Designing a minibinder against GrpE

GrpE is the nucleotide exchange factor for the bacterial chaperone DnaK. The site considered here was a helical surface with a hydrophobic middle and polar and charged residues along its edges.

Target sequence: MIDETDNLDEALADEANDPAAETVEFASADVAEEAPPEPTAEEKLADAEDRLLRMQAELQNVLNRTRREVADERKYGALGLARDLLPAIDTIDRALEAAEKAGEEADAQGLAAGFKMVREQIVATLAQHGCEPIPADPGVEFDANFHEAILQQPSDDIPAGAITMAAQTGYKLHDRVVRAAQVIVSSGPAEG

The starting design was a 63-residue minibinder: SSLREEIAKIFRKVLEVLKEIKDPELVREILETFLKFFKGSPGYEELEAAALEIIEEKEKAAS

Co-folded model of the target and the binder:
Amino acid sequence: MIDETDNLDEALADEANDPAAETVEFASADVAEEAPPEPTAEEKLADAEDRLLRMQAELQNVLNRTRREVADERKYGALGLARDLLPAIDTIDRALEAAEKAGEEADAQGLAAGFKMVREQIVATLAQHGCEPIPADPGVEFDANFHEAILQQPSDDIPAGAITMAAQTGYKLHDRVVRAAQVIVSSGPAEG
Amino acid sequence: SSLREEIAKIFRKVLEVLKEIKDPELVREILETFLKFFKGSPGYEELEAAALEIIEEKEKAAS
Repeated sequence: MIDETDNLDEALADEANDPAAETVEFASADVAEEAPPEPTAEEKLADAEDRLLRMQAELQNVLNRTRREVADERKYGALGLARDLLPAIDTIDRALEAAEKAGEEADAQGLAAGFKMVREQIVATLAQHGCEPIPADPGVEFDANFHEAILQQPSDDIPAGAITMAAQTGYKLHDRVVRAAQVIVSSGPAEG
Repeated sequence: SSLREEIAKIFRKVLEVLKEIKDPELVREILETFLKFFKGSPGYEELEAAALEIIEEKEKAAS
């Protein structure tokens, strides 16, 4: 069984490559009195135990990798679905803005309330799966890891480098950005 | 998955809100973005049929 893996024992022949080695090889009759001993039962057992330990180490490495992969899938498996849902949320936001601007009293208020409810439920469902809106309210400091500045404007109320408004809501799944928030950043007061 | 099933329940509420909208282009846009999210999912054909019925009602009423 161990003899099936002859890689190390073959090295003995390499040192007999000298031109005089052919004569020495037959004079290796000195060696003929002691053929290499067969592995004993104890040597076979030790070799088998060593292979078992190596196999156990390999199995442990596979299990550790698999556990990490499963944990990653549980944590981030919703990333693609969350990303695909964001256009629907954006469309609801446009509809909500249009309903609020239309200004028809009872009908506009009822329609806006319905869309607010639906939007809140979608956002809450995303949050239950670890996907949350990126903070981008006025006064929040701009952070290039989470925000994309699409415009910079003067503001008397918002300090330079802080967000004046969010043009598009961003989302993160745990610590991964699904979509950066698109924001307008204050350049500070316009001195005049 | 669990997220897709939960959003499908919310989509039925979206359908109820859309019945109050008179603008057929807005209704179509909202429904089409949600249907893209569900494409390839179990039950998509039922959701698609419900959405098309509403779109047809809105487009007929706008004529």

All structures and outcomes were computed by structure prediction rather than measured, and real binding may differ.

The binder's first helix ran from target H129 past Q121 and V118 toward F115, and a loop then reached target L111. Its second helix returned along target A95, T91 and A88 to L81. Each candidate was made from the best design so far, called the reference, and compared with it. Mutations always refer to the binder.

1. The first candidate carried E6L. This glutamate in the binder's first helix lay against target T125 and hydrogen-bonded to H129. The predicted verdict was a greatly impaired binder, and the starting design remained the reference. The candidate could not be placed reliably on the target, so its contacts were unknown. Leucine has no charge, and an acidic group may have suited this polar edge better.

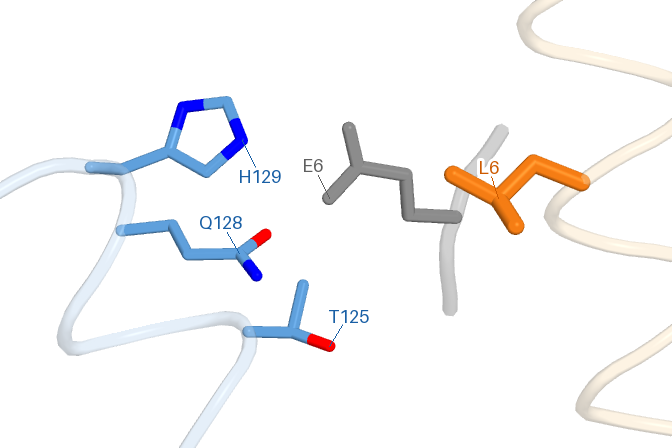
E6L laid onto the earlier design's pose near target T125, Q128 and H129, with the old side chain gray, the new one orange and target residues blue. Only one of the repeated predictions is pictured each time, with dashes for its possible hydrogen bonds; the description keeps to bonds found in a majority of the models.

2. K13E reversed a charge in the first helix, where the lysine rested on target Q121 and formed a hydrogen bond with it. The mutation appeared to impair predicted binding and was not kept. No dependable pose emerged. A glutamate side chain cannot donate a hydrogen bond as lysine does, which may have mattered in this particular design, but there were no contacts to confirm it.

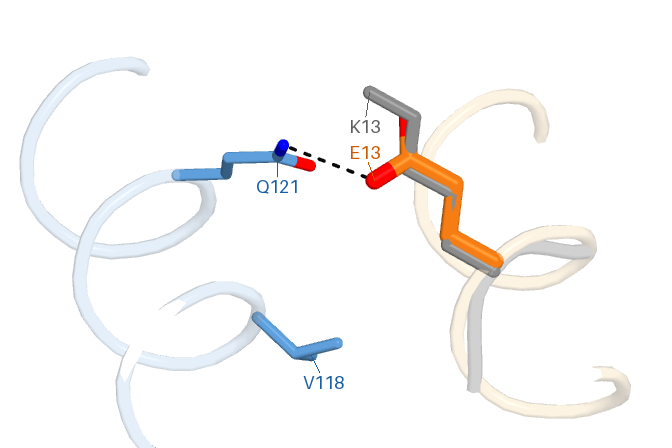
K13E beside target V118 and Q121.

3. This candidate combined L3F and I21Y. Binder L3, near the start of the first helix, touched target L126 and H129, while I21 in the loop touched target L111 and F115. Against the reference, predicted binding was much stronger, and the double mutant became the new reference. F3 kept the leucine's partners and also reached target L81, L85 and T125, whereas Y21 had the same partners as the isoleucine. Elsewhere, binder T33 gained contact with target T91, and binder I30 lost contact with target F115. The larger ring at position 3 plausibly covered more hydrophobic surface, but neither mutation was tested alone, so the credit belonged to the pair.

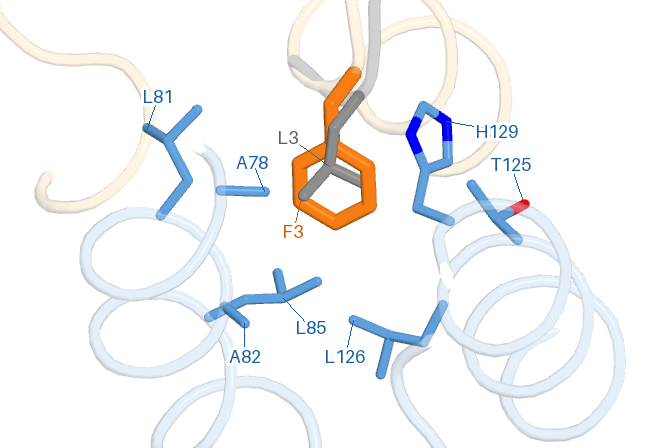
L3F among target L81, L85, T125, L126 and H129.

4. F37Y added a hydroxyl to a ring in the second helix that sat against target L81, D84 and L85. In the computational screen, it was predicted to weaken binding greatly, and F37 stayed. The binder's position became uncertain. A hydroxyl is costly to bury without a hydrogen-bonding partner, and there may also have been too little room for it beside the target's leucines.

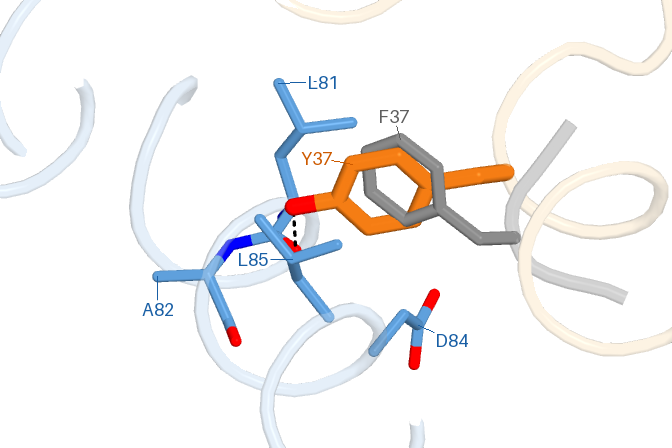
F37Y next to target L81, D84 and L85.

5. Next came T33L, also in the second helix, where the threonine contacted target P87, A88 and T91. The verdict was a far poorer predicted binder, so the reference stood. There was no trustworthy model of the complex. Small side chains such as the target's alanine let helices approach closely, and the longer leucine may have wedged them apart.

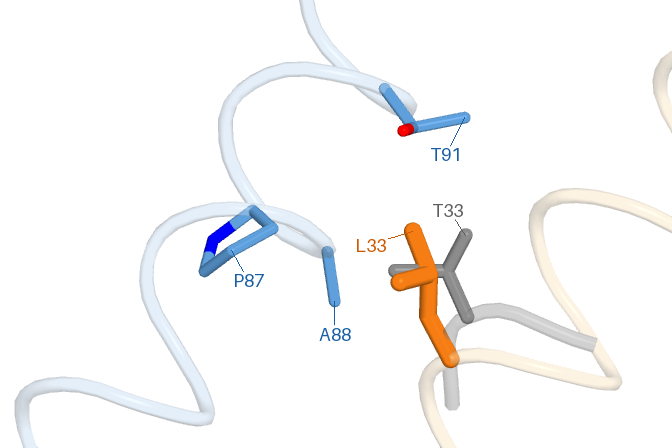
T33L facing target P87, A88 and T91.

6. E20D shortened an acidic side chain at the end of the first helix, one that only grazed target L111. It appeared to impair predicted binding severely and was discarded. The aspartate grazed L111 just as lightly, so the contacts did not explain the result. Aspartate is less favorable than glutamate within a helix, which made an effect on the binder's own shape one possibility.

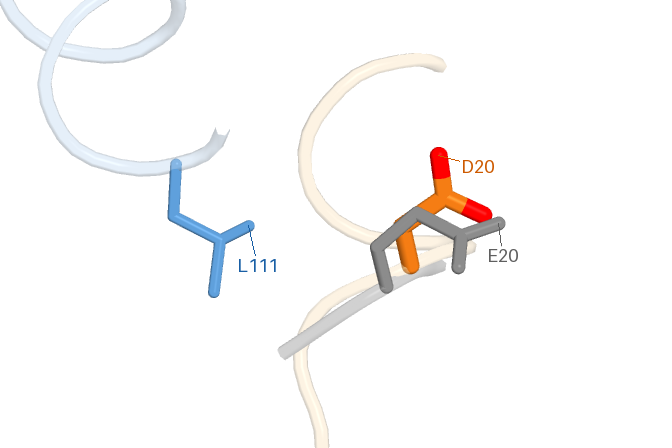
E20D near target L111.

7. E29K and F37W changed the second helix together. Binder E29 lay on target T91 and formed a salt bridge with R94, while F37 contacted target L81, D84 and L85. Relative to the reference, predicted binding was much weaker, and neither mutation was retained. No convincing pose was found. Lysine could have been repelled by the target's arginine, and tryptophan could have been too bulky, but this candidate could not separate those effects.

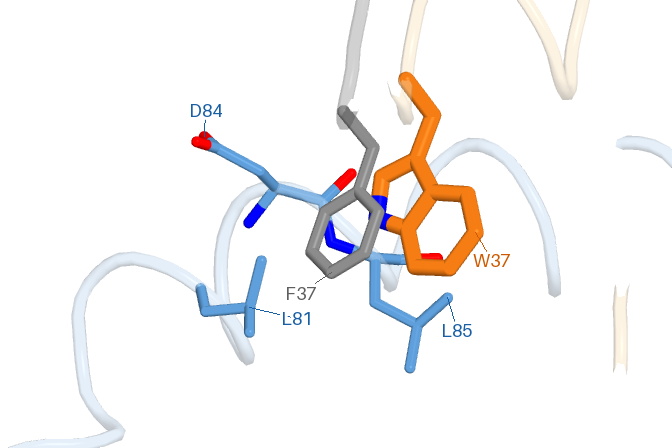
F37W, one of the paired mutations, beside target L81, D84 and L85.

8. F3S was paired with V17Y in the first helix. Binder F3 spanned target L81, L85, T125, L126 and H129, and V17 sat against target G114 and F115. The screen predicted a large loss of binding, leaving the reference unchanged. The candidate had no reliable placement. Serine would have left hydrophobic surface uncovered, while tyrosine may have crowded the close approach that a target glycine allows. Either change, or both, could have been responsible.

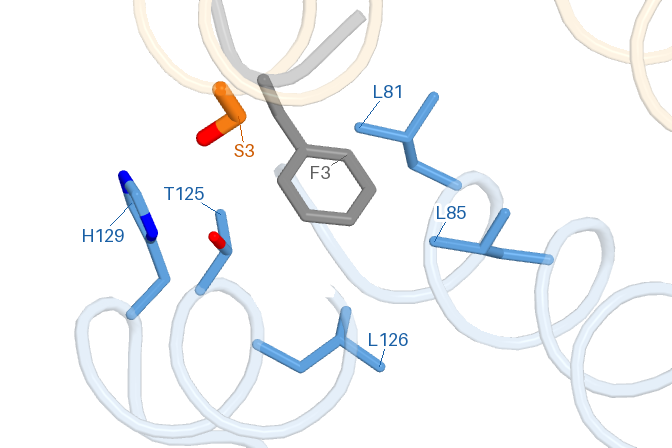
F3S, one of the paired mutations, among target L81, L85, T125, L126 and H129.

9. E6M placed a long, flexible side chain where the binder's glutamate met target T125 and hydrogen-bonded to H129. The predicted verdict was a badly impaired binder, and E6 stayed. The pose was again uncertain. Methionine resembles glutamate in length but is nonpolar, so together with E6L this suggested that the position needed more than a side chain to fill the space.

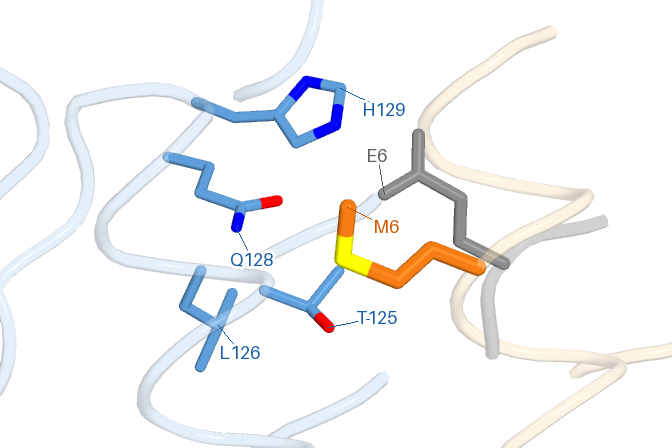
E6M laid onto the earlier design's pose near target T125, Q128 and H129.

10. E29K was tried alone, replacing the glutamate that touched target T91 and paired with R94. It appeared to impair predicted binding greatly and was not adopted. Although no credible pose was available, the likely cause was the exchange of a salt bridge for two neighboring positive charges. This mutation was therefore enough to account for the outcome of candidate 7, leaving the effect of F37W unresolved.

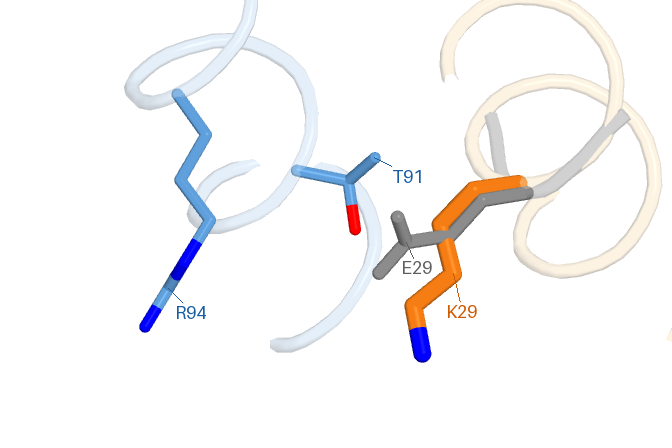
E29K opposite target T91 and R94.

11. K13Q put a neutral amide in place of the lysine that lay against target Q121 and hydrogen-bonded to it. Compared with the reference, predicted binding was far weaker, and the lysine was kept. Q13 still made a hydrogen bond to Q121 but no longer packed against it, and binder E6 lost its hydrogen bond to target H129. Bonding to Q121 was evidently not sufficient. The helix may have shifted a little, though these changes did not clearly explain so large an effect.

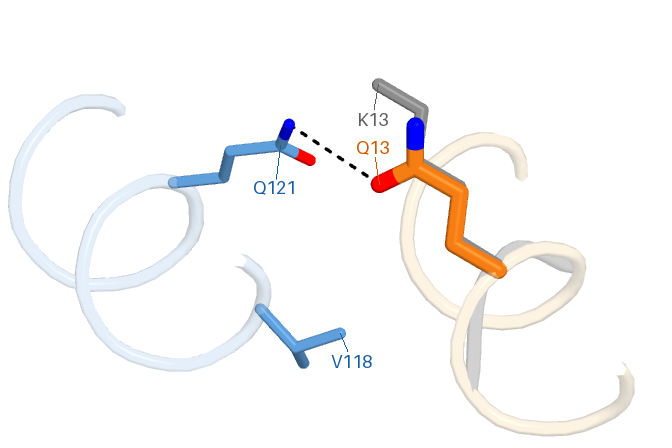
K13Q beside target V118 and Q121.

12. E6D kept the negative charge but shortened the side chain that contacted target T125 and hydrogen-bonded to H129. The screen predicted essentially unchanged binding, and the reference was not replaced. D6 still touched T125 but did not bond to H129. Read alongside the leucine and methionine candidates, this suggested that acidic character mattered more here than that particular hydrogen bond.

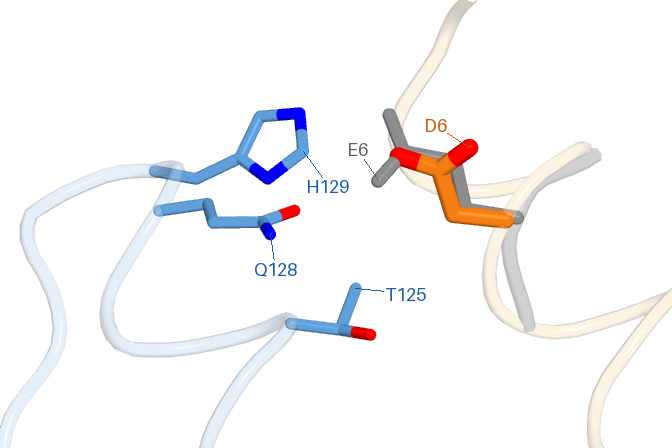
E6D near target T125, Q128 and H129.

13. I7L and V17W were introduced together in the first helix. Binder I7 rested on target L85 and T125, and V17 on target G114 and F115. The verdict was a much poorer predicted binder, and both mutations were dropped. The complex could not be modelled with confidence. As in candidate 8, a large ring opposite G114 may have been hard to accommodate, but the different branching of leucine at position 7 could also have contributed.

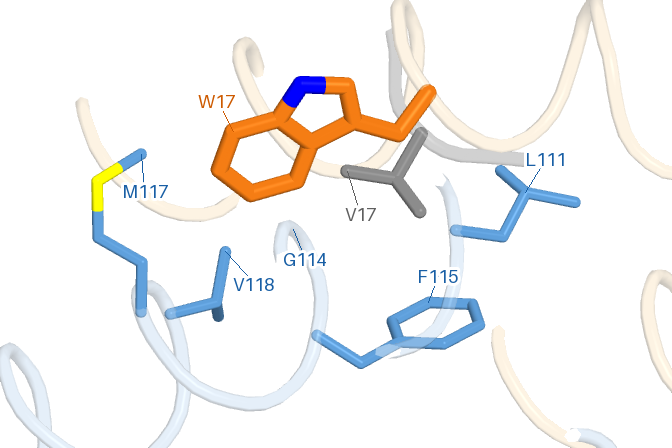
V17W, one of the paired mutations, near target L111, G114, F115 and V118.

14. This candidate combined E6R with V14F. Binder E6 contacted target T125 and hydrogen-bonded to H129, while V14, midway along the first helix, touched target V118. The pair appeared to impair predicted binding substantially, so the reference held. R6 stayed on T125 but bonded to target Q128 instead, and F14 reached target I92 and F115 as well as V118. Meanwhile, binder K13 stopped packing against target Q121, and binder T33 lost target T91. The ring may have pushed its neighbors out of place, or losing the acid may have been costly. In either case, new contacts did not guarantee a better design.

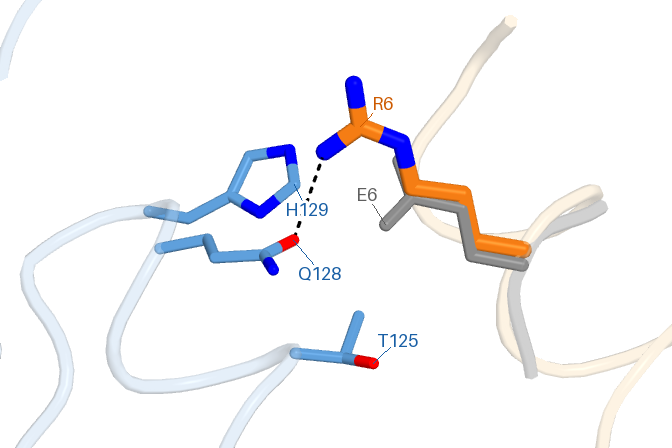
E6R, one of the paired mutations, near target T125, Q128 and H129.

15. F34L reduced a side chain in the second helix that reached target A88, I92 and I122. Against the reference, predicted binding was much weaker, and F34 was retained. The leucine touched only A88. Binder I30 regained target F115, while binder T33 lost target T91. Leucine was probably too short to reach the target's isoleucines, leaving a gap in the hydrophobic center.

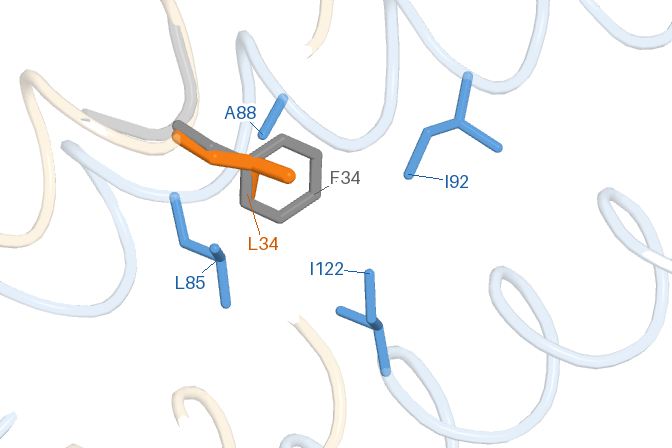
F34L among target L85, A88, I92 and I122.

16. Y21V put a small, branched residue in the loop, where the tyrosine contacted target L111 and F115. The screen predicted stronger binding, and this candidate became the reference, carrying F3 and V21. Valine kept the same partners, and binder I30 came back into contact with target F115. The smaller side chain may have let the second helix settle closer. This also hinted that L3F had driven the gain in candidate 3, although valine was never compared directly with the original isoleucine.

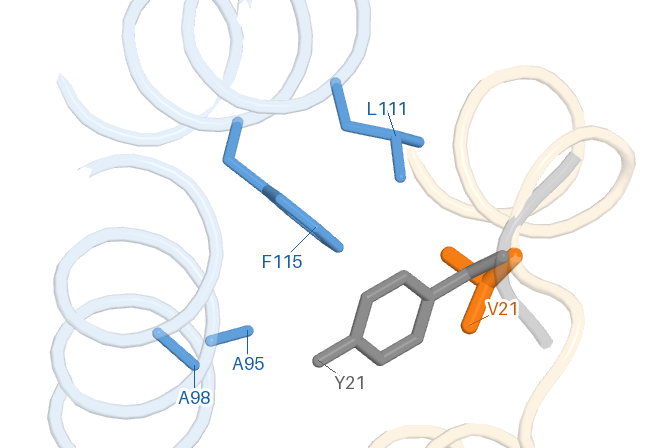
Y21V near target A95, A98, L111 and F115.

17. K13E was tried on the updated reference, in which the lysine still lay against target Q121 and hydrogen-bonded to it. The predicted verdict was a roughly equivalent binder, and K13 stayed. The glutamate only brushed target V118 and Q121, while binder T33 gained a hydrogen bond to target T91. The same mutation had been unfavorable in candidate 2, so its effect seemed to depend on the rest of the binder. Better packing elsewhere may have made the lysine dispensable.

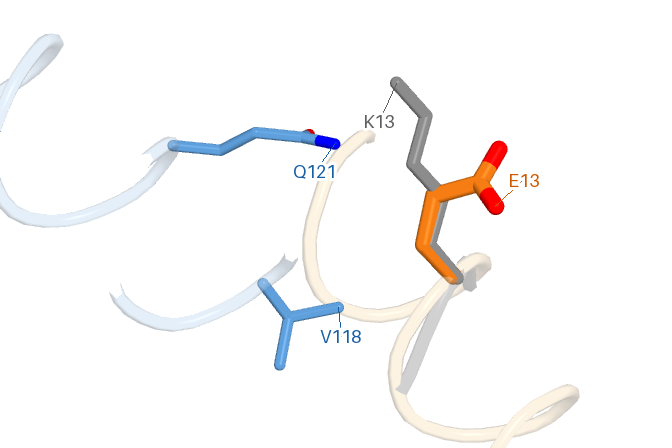
K13E in the binder carrying F3 and V21, beside target V118 and Q121.

The best design overall was candidate 16, which differed from the start by L3F and I21V. It was predicted to bind far better than the starting design, with a confidently modelled interface.

Final sequence: SSFREEIAKIFRKVLEVLKEVKDPELVREILETFLKFFKGSPGYEELEAAALEIIEEKEKAAS

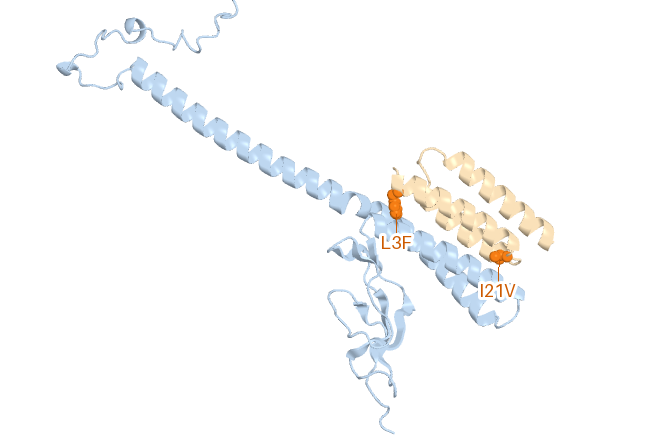
The final complex, with the target pale blue, the binder pale orange and the side chains changed by L3F and I21V shown as orange spheres.

The predictions favored a closely fitted hydrophobic center. Phenylalanine suited binder position 34, reaching target I92 and I122, and position 37, against target L81 and L85. The best design also had it at position 3, bridging target L81, L85 and L126, although that benefit was never isolated. Aliphatic residues at binder positions 7, 10, 14 and 17 lined the first helix, while L18, V21 and I30 gathered around target F115. Valine was preferred to tyrosine at position 21, and threonine to leucine at position 33.

At the edges, the predictions favored glutamate at binder position 29, opposite target R94, and either acid at position 6, near target H129. Glutamate was preferred to aspartate at position 20 for unclear reasons. Lysine was the most dependable choice at position 13, beside target Q121, where glutamine fared poorly and glutamate depended on context. The predictions argued against a positive charge facing R94, a nonpolar residue at position 6, shrinking F34 or adding a hydroxyl to F37. Large rings at positions 14 and 17 also looked risky, though they were only tested alongside other mutations.